Tuning an antibody Fv against a Gemella DUF1292 protein

The target is a DUF1292 domain-containing protein from Gemella: MISEKFKEYIFIDEENDIIKGRMVRYRFPNGYGASVIEGEDSYGLELLVLEFSESDYGDTATEFTDDVMGFIDDEELDEILERISRLGEDGKEDS

The starting Fv, with each chain numbered sequentially, is: VH: EVQLVESGGGVVQPGGSLRLSCAASGFTLSFSAMHWVRQAPGKGLEWVSVIGQTPSRKYYADSVKGRFSISRDDSKNSLYLQMNSLRTEDTALYYCAKQTGIRPSDHHSHYYFLYVWGQGTTVTVSS VL: QSVLTQPPSASGTPGQRVTISCSGSSSIIGRYGINWYQQLPGTAPKLLIYSDNNRPSGVPDRFSGSKSGTSASLAISGLQSEDEADYYCAAILSDGTGVFGGGTKLTVL

This is the structural model for those sequences.
Amino acid sequence: MISEKFKEYIFIDEENDIIKGRMVRYRFPNGYGASVIEGEDSYGLELLVLEFSESDYGDTATEFTDDVMGFIDDEELDEILERISRLGEDGKEDS
Amino acid sequence: EVQLVESGGGVVQPGGSLRLSCAASGFTLSFSAMHWVRQAPGKGLEWVSVIGQTPSRKYYADSVKGRFSISRDDSKNSLYLQMNSLRTEDTALYYCAKQTGIRPSDHHSHYYFLYVWGQGTTVTVSS
Amino acid sequence: QSVLTQPPSASGTPGQRVTISCSGSSSIIGRYGINWYQQLPGTAPKLLIYSDNNRPSGVPDRFSGSKSGTSASLAISGLQSEDEADYYCAAILSDGTGVFGGGTKLTVL
């Protein structure tokens, strides 16, 4: 659940008693990120996309998705984090 | 609004092939596991296949394994089912469905379900 | 063969409470969240209940789900004529695959 490619974007890495497992959160410069968990009842790695517009922890309801992604392994994690790191690259109106 | 539209159904002889399409709108398909589910005339729902958030995560019902191939094209926001070596028992209405997972609130997230369904596309395998 | 077993039919009169059972092994019913789908004639399935007892937005509270041991149940209170449909229990397994029960045809007399 730690991506070597994206590990410098980790801002939370903790054991979590509620999920009975580990939670790792990533924050990318584009204002998006990921909450990745692996707990007693999880289906592989489970991931939520985060948006950092109103919370330092990130909000899970985003314009792209608000669903939990499950059944993820470590190789898939890198691919999904890459997609999240590129969200919003189609350009914002800056003016 | 989230929407799924299947197409590509038709009439084909046993041993033939068809490719079904499922066009997704209102959500980013690559962040969802996607399923095919079929229903033979007058029968119940039968799970057929799933593709995970990456193209390499594919699983099939035993009844179609080796004959059907699920795929997706994230650039077209579309899901596909390639059906080869078709048999009369493959005659059915084929649905695509989007998997939804329960949003974590620091709790377990082992609950998954099929929330959004298309209207289906009909496949008839007949001599 | 289906790992989830439903009675092929059920019936009730308007205003009654009807239950539809879904039986399976403890390794399925006890391990996975059981979902329920309604299929009105000529339409796609619609999610009624997810993860045993949760209702999606827009589903009336007269639909409820429960689970005990090797059996899950869908209950419909205050039965109405528009509840006449096919009902399926289902699960998403830990390998990401799905399973459906055989379905129950509910007739409102």
């Amino acid at each position: 659940m730690i991506s070597e490619k994206f590990k410098e974007y980790i801002f939370i890495d903790e054991e979590n008693d509620i999920i009975k497992g580990r939670m790792v959160r990533y924050r990318f410069p584009n204002g998006y990120g990921a909450s990745v968990i692996e707990g007693e009842d999880s289906y592989g790695l489970e991931l939520l996309v985060l948006e950092f517009s109103e919370s330092d922890y990130g909000d899970t309801a985003t314009e792209f998705t608000d669903d939990v992604m499950g059944f993820i392994d470590d190789e898939e994690l890198d691919e999904i984090l890459e997609r999240i790191s590129r969200l919003g690259e189609d350009g914002k109106e800056d003016s | 609004e989230v929407q799924l539209v299947e197409s590509g159904g038709g009439v084909v002889q046993p041993g033939g092939s068809l490719r079904l399409s499922c066009a997704a709108s209102g959500f980013t398909l690559s962040f969802s596991a996607m399923h095919w589910v079929r229903q033979a005339p007058g029968k119940g729902l039968e799970w057929v296949s799933v593709i995970g958030q990456t193209p390499s995560r594919k699983y099939y019902a035993d009844s179609v394994k080796g004959r059907f191939s699920i795929s997706r094209d994230d650039s077209k926001n579309s899901l596909y089912l390639q059906m080869n070596s078709l048999r009369t028992e493959d005659t059915a209405l084929y649905y695509c469905a989007k998997q939804t997972g329960i949003r974590p609130s620091d709790h377990h997230s082992h609950y998954y379900f099929l929330y959004v369904w298309g209207q289906g596309t009909t496949v008839t395998v007949s001599s | 063969q289906s790992v989830l077993t439903q009675p092929p039919s059920a019936s009730g009169t308007p205003g009654q409470r009807v239950t539809i059972s879904c039986s399976g092994s403890s390794s399925i019913i006890g391990r996975y969240g059981i979902n329920w789908y309604q299929q009105l004639p000529g339409t796609a399935p619609k999610l009624l209940i997810y993860s045993d007892n949760n209702r999606p937005s827009g589903v009336p509270d007269r639909f409820s789900g429960s689970k005990s041991g090797t059996s899950a149940s869908l209950a419909i209170s205050g039965l109405q004529s528009e509840d006449e449909a096919d009902y399926y229990c289902a699960a998403i397994l830990s390998d990401g695959t799905g399973v459906f029960g055989g379905g129950t045809k509910l007739t409102v007399l």

All structures and binding effects here are computed, and only experiments could confirm them.

1. What happens when heavy G52→R and heavy Q53→Y enter CDR-H2 together? Predicted affinity increases. The glycine had no steady contact, whereas the arginine hydrogen-bonds to the backbone of target G70 and F71 and forms a salt bridge with E76. The tyrosine keeps the glutamine's contacts with target M69 and R83, adds nonpolar contact with I72 and I80, and bonds to the G70 backbone. A ring with a hydroxyl plausibly suits this greasy patch edged by exposed backbone, though either mutation could be responsible. This candidate becomes the incumbent.

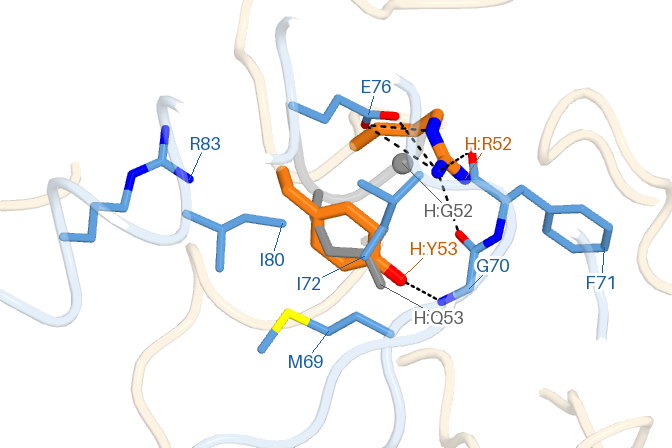
Heavy G52→R and Q53→Y are shown near target M69, G70, F71, I72 and E76, with old side chains gray, new ones orange and target residues blue. These views use one predicted model apiece and draw its polar contacts as dashes; the description keeps to bonds found in a majority of the models.

2. How does the incumbent respond to heavy F31→M in CDR-H1 and light S94→M in CDR-L3? The pair is predicted to weaken binding. The phenylalanine lay against target V49, F64, T65, M69, R83, I84 and L87, and methionine retains only M69 and R83. Light 94 touches target F71 either way. A flexible chain probably fills this largely hydrophobic pocket less well than a ring.

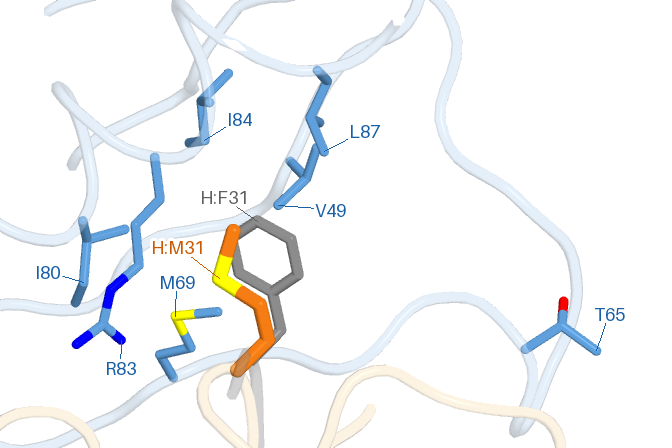
Heavy F31→M is shown with target V49, T65, M69, R83, I84 and L87.

3. What about heavy R103→S in CDR-H3 with light Y32→W in CDR-L1? Predicted affinity is about the same. The arginine rested on target I37, while serine only grazes V68. Tryptophan keeps the tyrosine's contact with target Y43 and also reaches F71. A loss and a gain may cancel, or neither may matter much, and the incumbent stays.

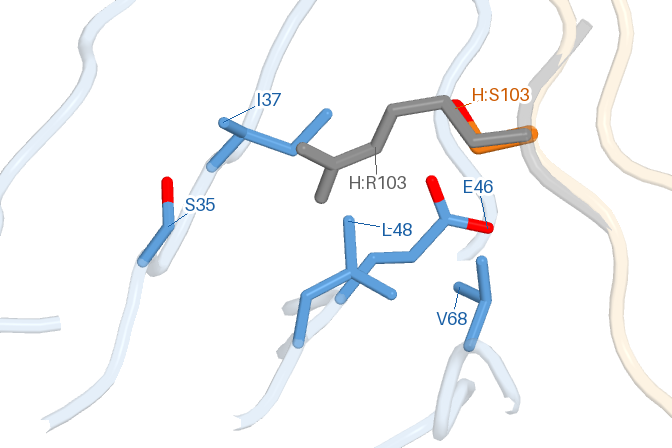
Heavy R103→S is shown with target I37, E46, L48 and V68.

4. Where do heavy F27→W in CDR-H1 and heavy Y53→N lead? They are expected to reduce affinity. Asparagine keeps the contacts with target M69 and R83 but gives up I72, I80 and the bond to G70, suggesting that it is too small for this site. Heavy 27 loses its faint touch on target F64, and neighboring heavy T28 loses its backbone bond to that residue, so both mutations may contribute.

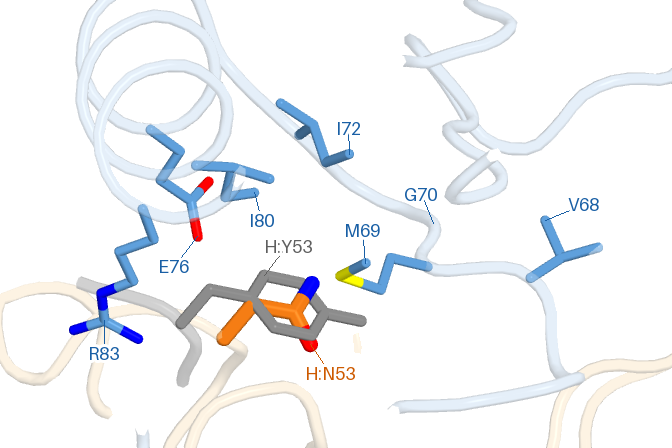
Heavy Y53→N is shown with target M69, G70, I72, I80 and R83.

5. How do heavy F31→T and, in CDR-H2, heavy P55→T fare? Predicted affinity is lower. Threonine at heavy 31 reaches only target F64 and T65, leaving most of the pocket uncovered. The proline merely brushed target E79 and R83, and its replacement has no steady contact. As with methionine, the missing ring at heavy 31 is the likelier cause.

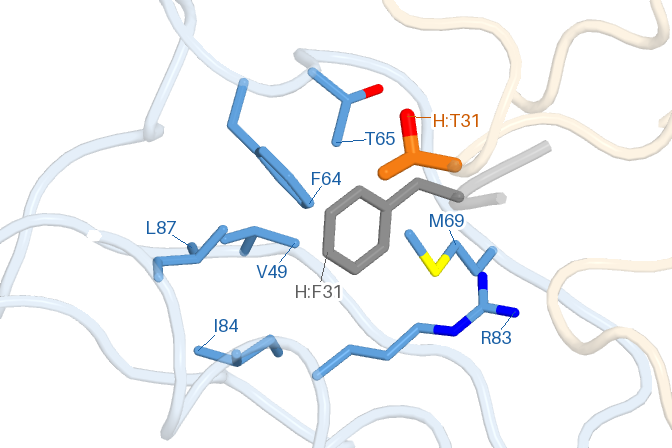
Heavy F31→T is shown with target V49, F64, T65, M69, I84 and L87.

6. What follows from heavy R52→L with light S94→E? Predicted binding is essentially unchanged, so the incumbent stands. Leucine trades the arginine's backbone bonds and its salt bridge to target E76 for nonpolar contact with F71. The glutamate only skims target Y43 and F71, where serine sat against F71. Heavy T54 and R57 gain hydrogen bonds to target E76 and F71, respectively, which may compensate. The charge at heavy 52 appears dispensable in this setting.

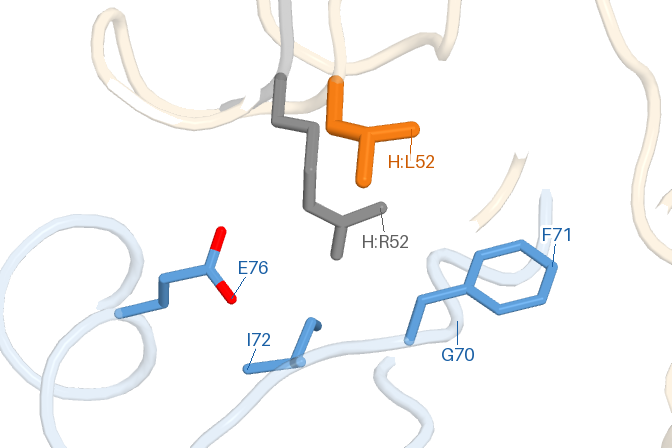
Heavy R52→L is shown with target G70, F71, I72 and E76.

7. Do heavy H110→Y and heavy Y115→E, both in CDR-H3, change anything? Predicted affinity holds roughly level. The histidine bonded to the backbone of target D41 and touched S42 and Y43, whereas tyrosine lies against S42, E46 and V68. Heavy 115 has no steady contact in either form. One set of contacts seems to substitute for another, and neither mutation is kept.

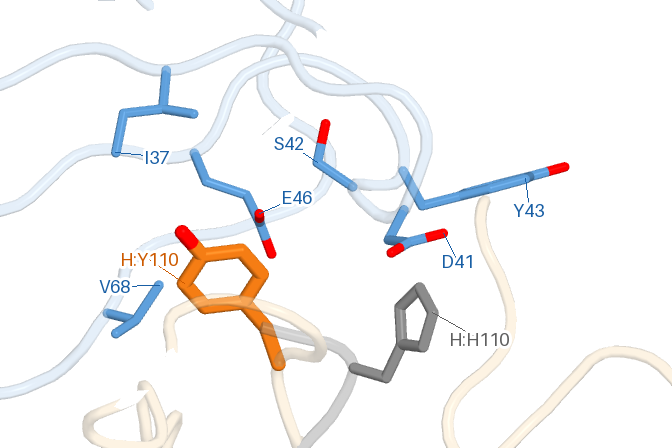
Heavy H110→Y is shown with target D41, S42, Y43, E46 and V68.

8. What do heavy K98→N and heavy G101→L do in CDR-H3? They are predicted to impair binding severely. Asparagine loses the lysine's salt bridge to target D67. Leucine touches target V68, but the glycine's backbone-to-backbone hydrogen bond with that residue disappears. A side chain here may prevent the two backbones from approaching closely, although the lost charge pair could matter too.

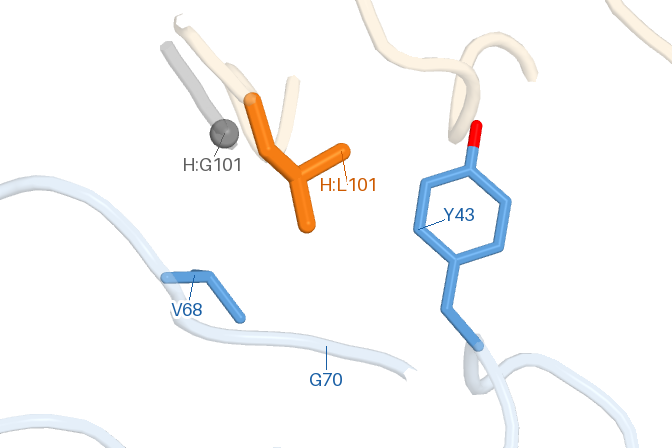
Heavy G101→L is shown with target Y43, V68 and G70.

9. And heavy R57→S in CDR-H2 with heavy G101→A? Predicted affinity decreases sharply. The arginine formed salt bridges with target D73 and E75, while serine offers just a hydrogen bond to E76, probably a poor exchange on so acidic a patch. Even alanine's methyl group comes with loss of the backbone bond to target V68. The two effects cannot be separated.

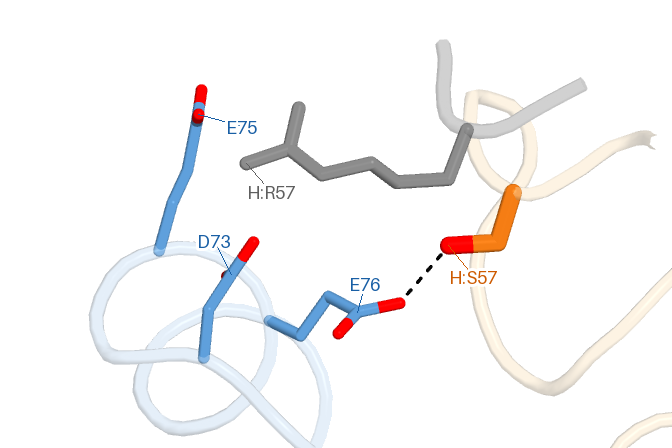
Heavy R57→S is shown with target D73, E75 and E76.

10. What comes of heavy Q99→E in CDR-H3 with light G33→D in CDR-L1? This candidate is predicted to strengthen binding and becomes the incumbent. Heavy 99 remains marginal, grazing target D67 and now F71. Light 33 exchanges a backbone bond to target Y43 for a faint touch. Nearby, target E76 loses its salt bridge with heavy R52 but gains contacts with heavy Y53, T54 and R57. The mutated residues' own contacts do not explain the gain.

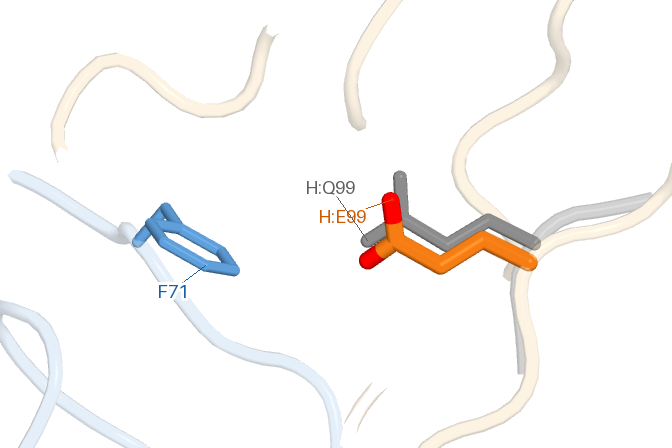
Heavy Q99→E is shown with target F71.

11. What is the effect of heavy T28→A and heavy S30→A in CDR-H1? Predicted affinity falls. The alanines preserve the backbone bonds and close contacts, heavy 28 with target F64 and heavy 30 with target R83, so these give no explanation. The lost hydroxyls may have helped shape the loop, and elsewhere heavy R57 loses its salt bridge with target E76.

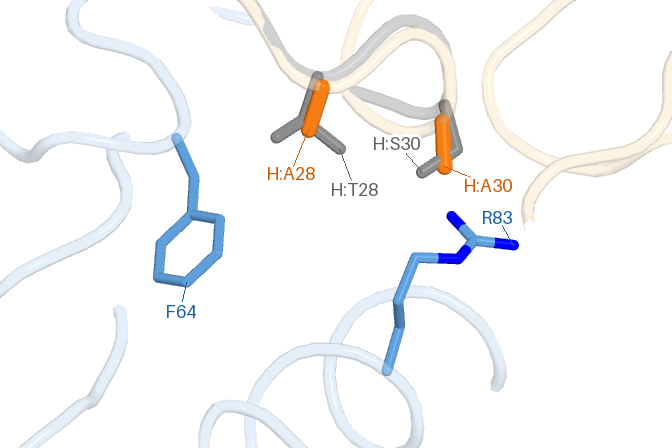
Heavy T28→A and S30→A are shown with target F64 and R83.

12. How does heavy P104→D in CDR-H3 do alongside light I92→L in CDR-L3? Together they are expected to enhance affinity, and both pass into the new incumbent. Heavy 104 has no steady target contact before or after, and leucine touches target F71 more lightly than isoleucine did. Heavy T28 also loses its backbone bond to target F64. The contacts do not account for the result, though a change in loop shape might.

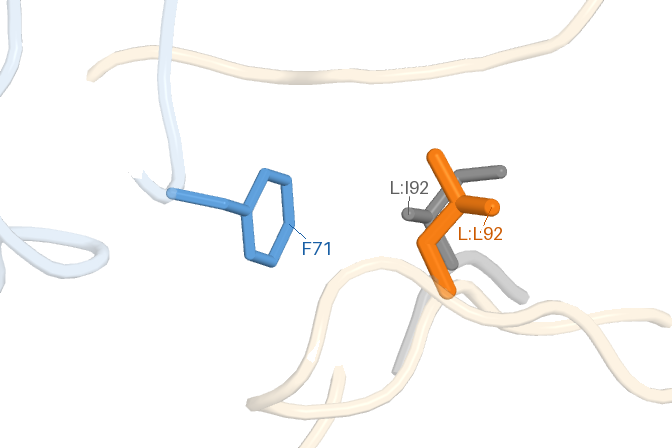
Light I92→L is shown with target F71.

13. What if heavy F27→L is paired with heavy E99→H? The combination is predicted to weaken binding. Heavy 27 has no steady target contact either way, and histidine still grazes target D67 but no longer F71. Heavy S30 and F31 lose close contact with target R83 and V49, respectively, hinting that heavy F27 supports CDR-H1 from within.

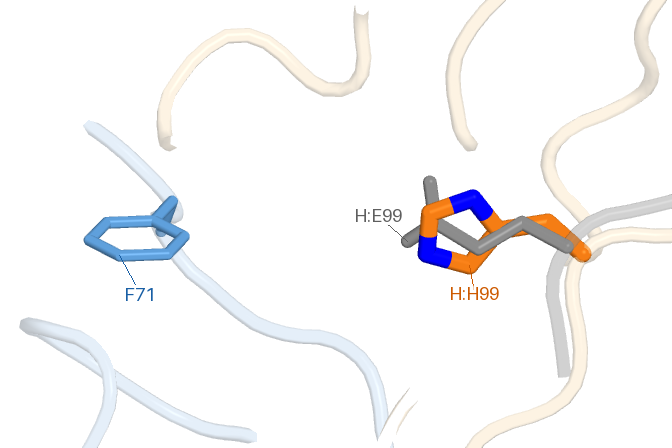
Heavy E99→H is shown with target F71.

14. What results from heavy R52→Y with heavy H110→Y? Predicted affinity is much lower. At heavy 52, tyrosine keeps contact with target F71 but loses the bond to the G70 backbone. At heavy 110, it keeps contact with target I37, E46 and V68 but loses the histidine's hydrogen bond to E46. Earlier candidates tolerated heavy L52 and, separately, heavy Y110, so those bonds alone are a doubtful explanation. A bulky ring may fit poorly at heavy 52, or the newer incumbent may be less accommodating.

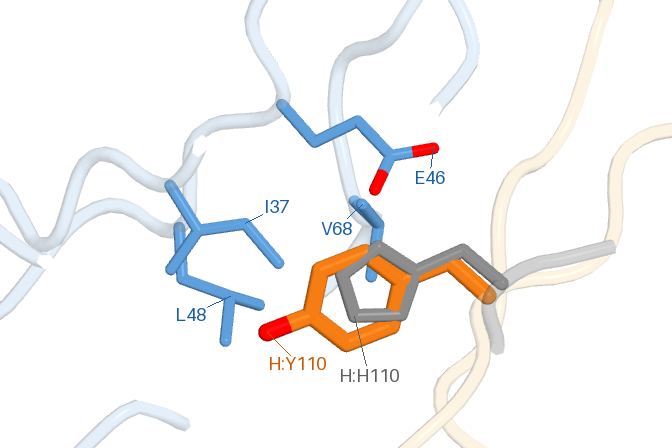
Heavy H110→Y is shown with target I37, E46, L48 and V68.

15. How do heavy G101→R and, in CDR-L3, light G96→R turn out? They are expected to reduce affinity greatly. The light arginine gains a bond to the backbone of target F71, which glycine only brushed. The heavy arginine merely skims target D67 and V68, and the backbone bond to V68 vanishes again. Every side chain tried at heavy 101 removes that bond, suggesting that glycine is needed, though each came with another mutation.

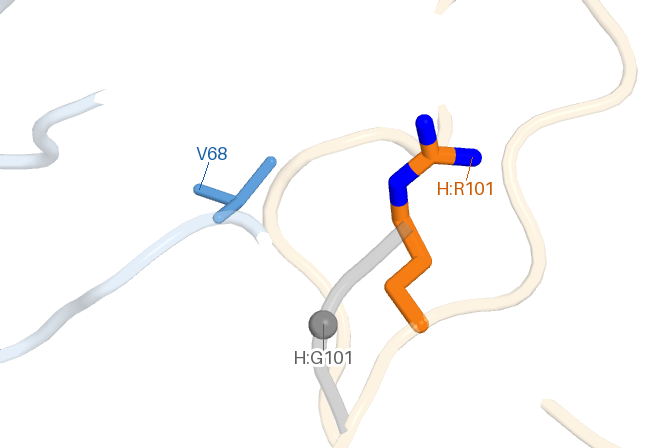
Heavy G101→R is shown with target V68.

16. What do heavy F27→T and heavy K98→Q bring? Predicted affinity decreases. Glutamine, like asparagine earlier, cannot replace the lysine's salt bridge to target D67. Heavy 27 still makes no steady contact, but heavy S30 again loses its close fit against target R83. Both the missing charge and a less well supported CDR-H1 are plausible causes.

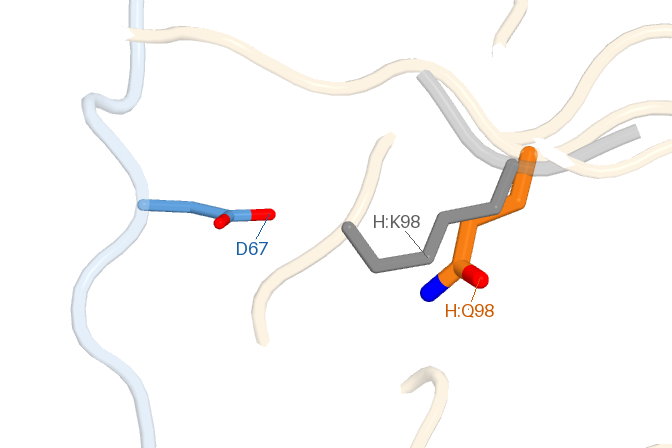
Heavy K98→Q is shown with target D67.

The best design is candidate 12, predicted to bind far more strongly than the start. It carries heavy G52→R, Q53→Y, Q99→E and P104→D, plus light G33→D and I92→L.

Its sequence is: VH: EVQLVESGGGVVQPGGSLRLSCAASGFTLSFSAMHWVRQAPGKGLEWVSVIRYTPSRKYYADSVKGRFSISRDDSKNSLYLQMNSLRTEDTALYYCAKETGIRDSDHHSHYYFLYVWGQGTTVTVSS VL: QSVLTQPPSASGTPGQRVTISCSGSSSIIGRYDINWYQQLPGTAPKLLIYSDNNRPSGVPDRFSGSKSGTSASLAISGLQSEDEADYYCAALLSDGTGVFGGGTKLTVL

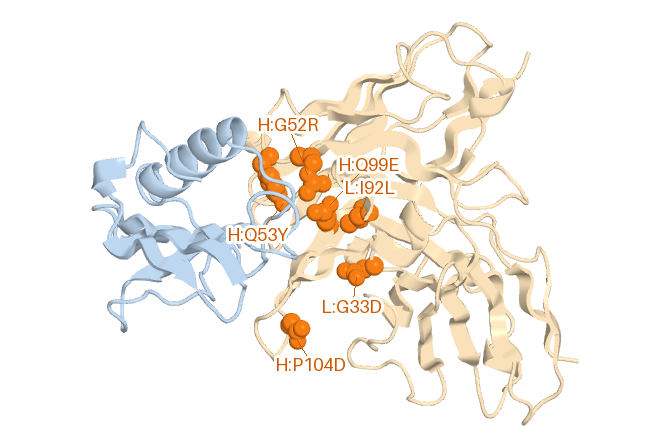
The final complex is shown with the target pale blue, the binder pale orange and side chains that differ from the start as orange spheres.

What does this target want from a binder? Since mutations came in pairs, single positions are judged by inference. The predictions favor aromatic rings on its hydrophobic surface: heavy F31 in the pocket around target V49, M69, I84 and L87, and heavy Y53 against target M69, I72 and I80. They favor positive charge at specific acidic sites, with heavy K98 facing target D67 and heavy R57 facing target D73 and E76. They also favor glycine at heavy 101, where the backbone meets that of target V68.

In the final model, heavy R52 and Y53 bond to the backbone of target G70, heavy H110 and Y112 to target E46, and light D33 to target Y43. Heavy Y112, never varied, also covers target Y43, V68 and F71. The predictions favor keeping heavy F27, T28 and S30, along with heavy E99, D104 and light L92, whose roles the contacts leave unclear.

They argue against smaller or nonaromatic residues at heavy 31 and 53, neutral ones at heavy 57 and 98, any side chain at heavy 101, and tyrosines at heavy 52 and 110 together. Extra positive charge is not automatically favored on this acidic target, since the candidate with two new arginines fares poorly while two predicted gains come with added acidic residues.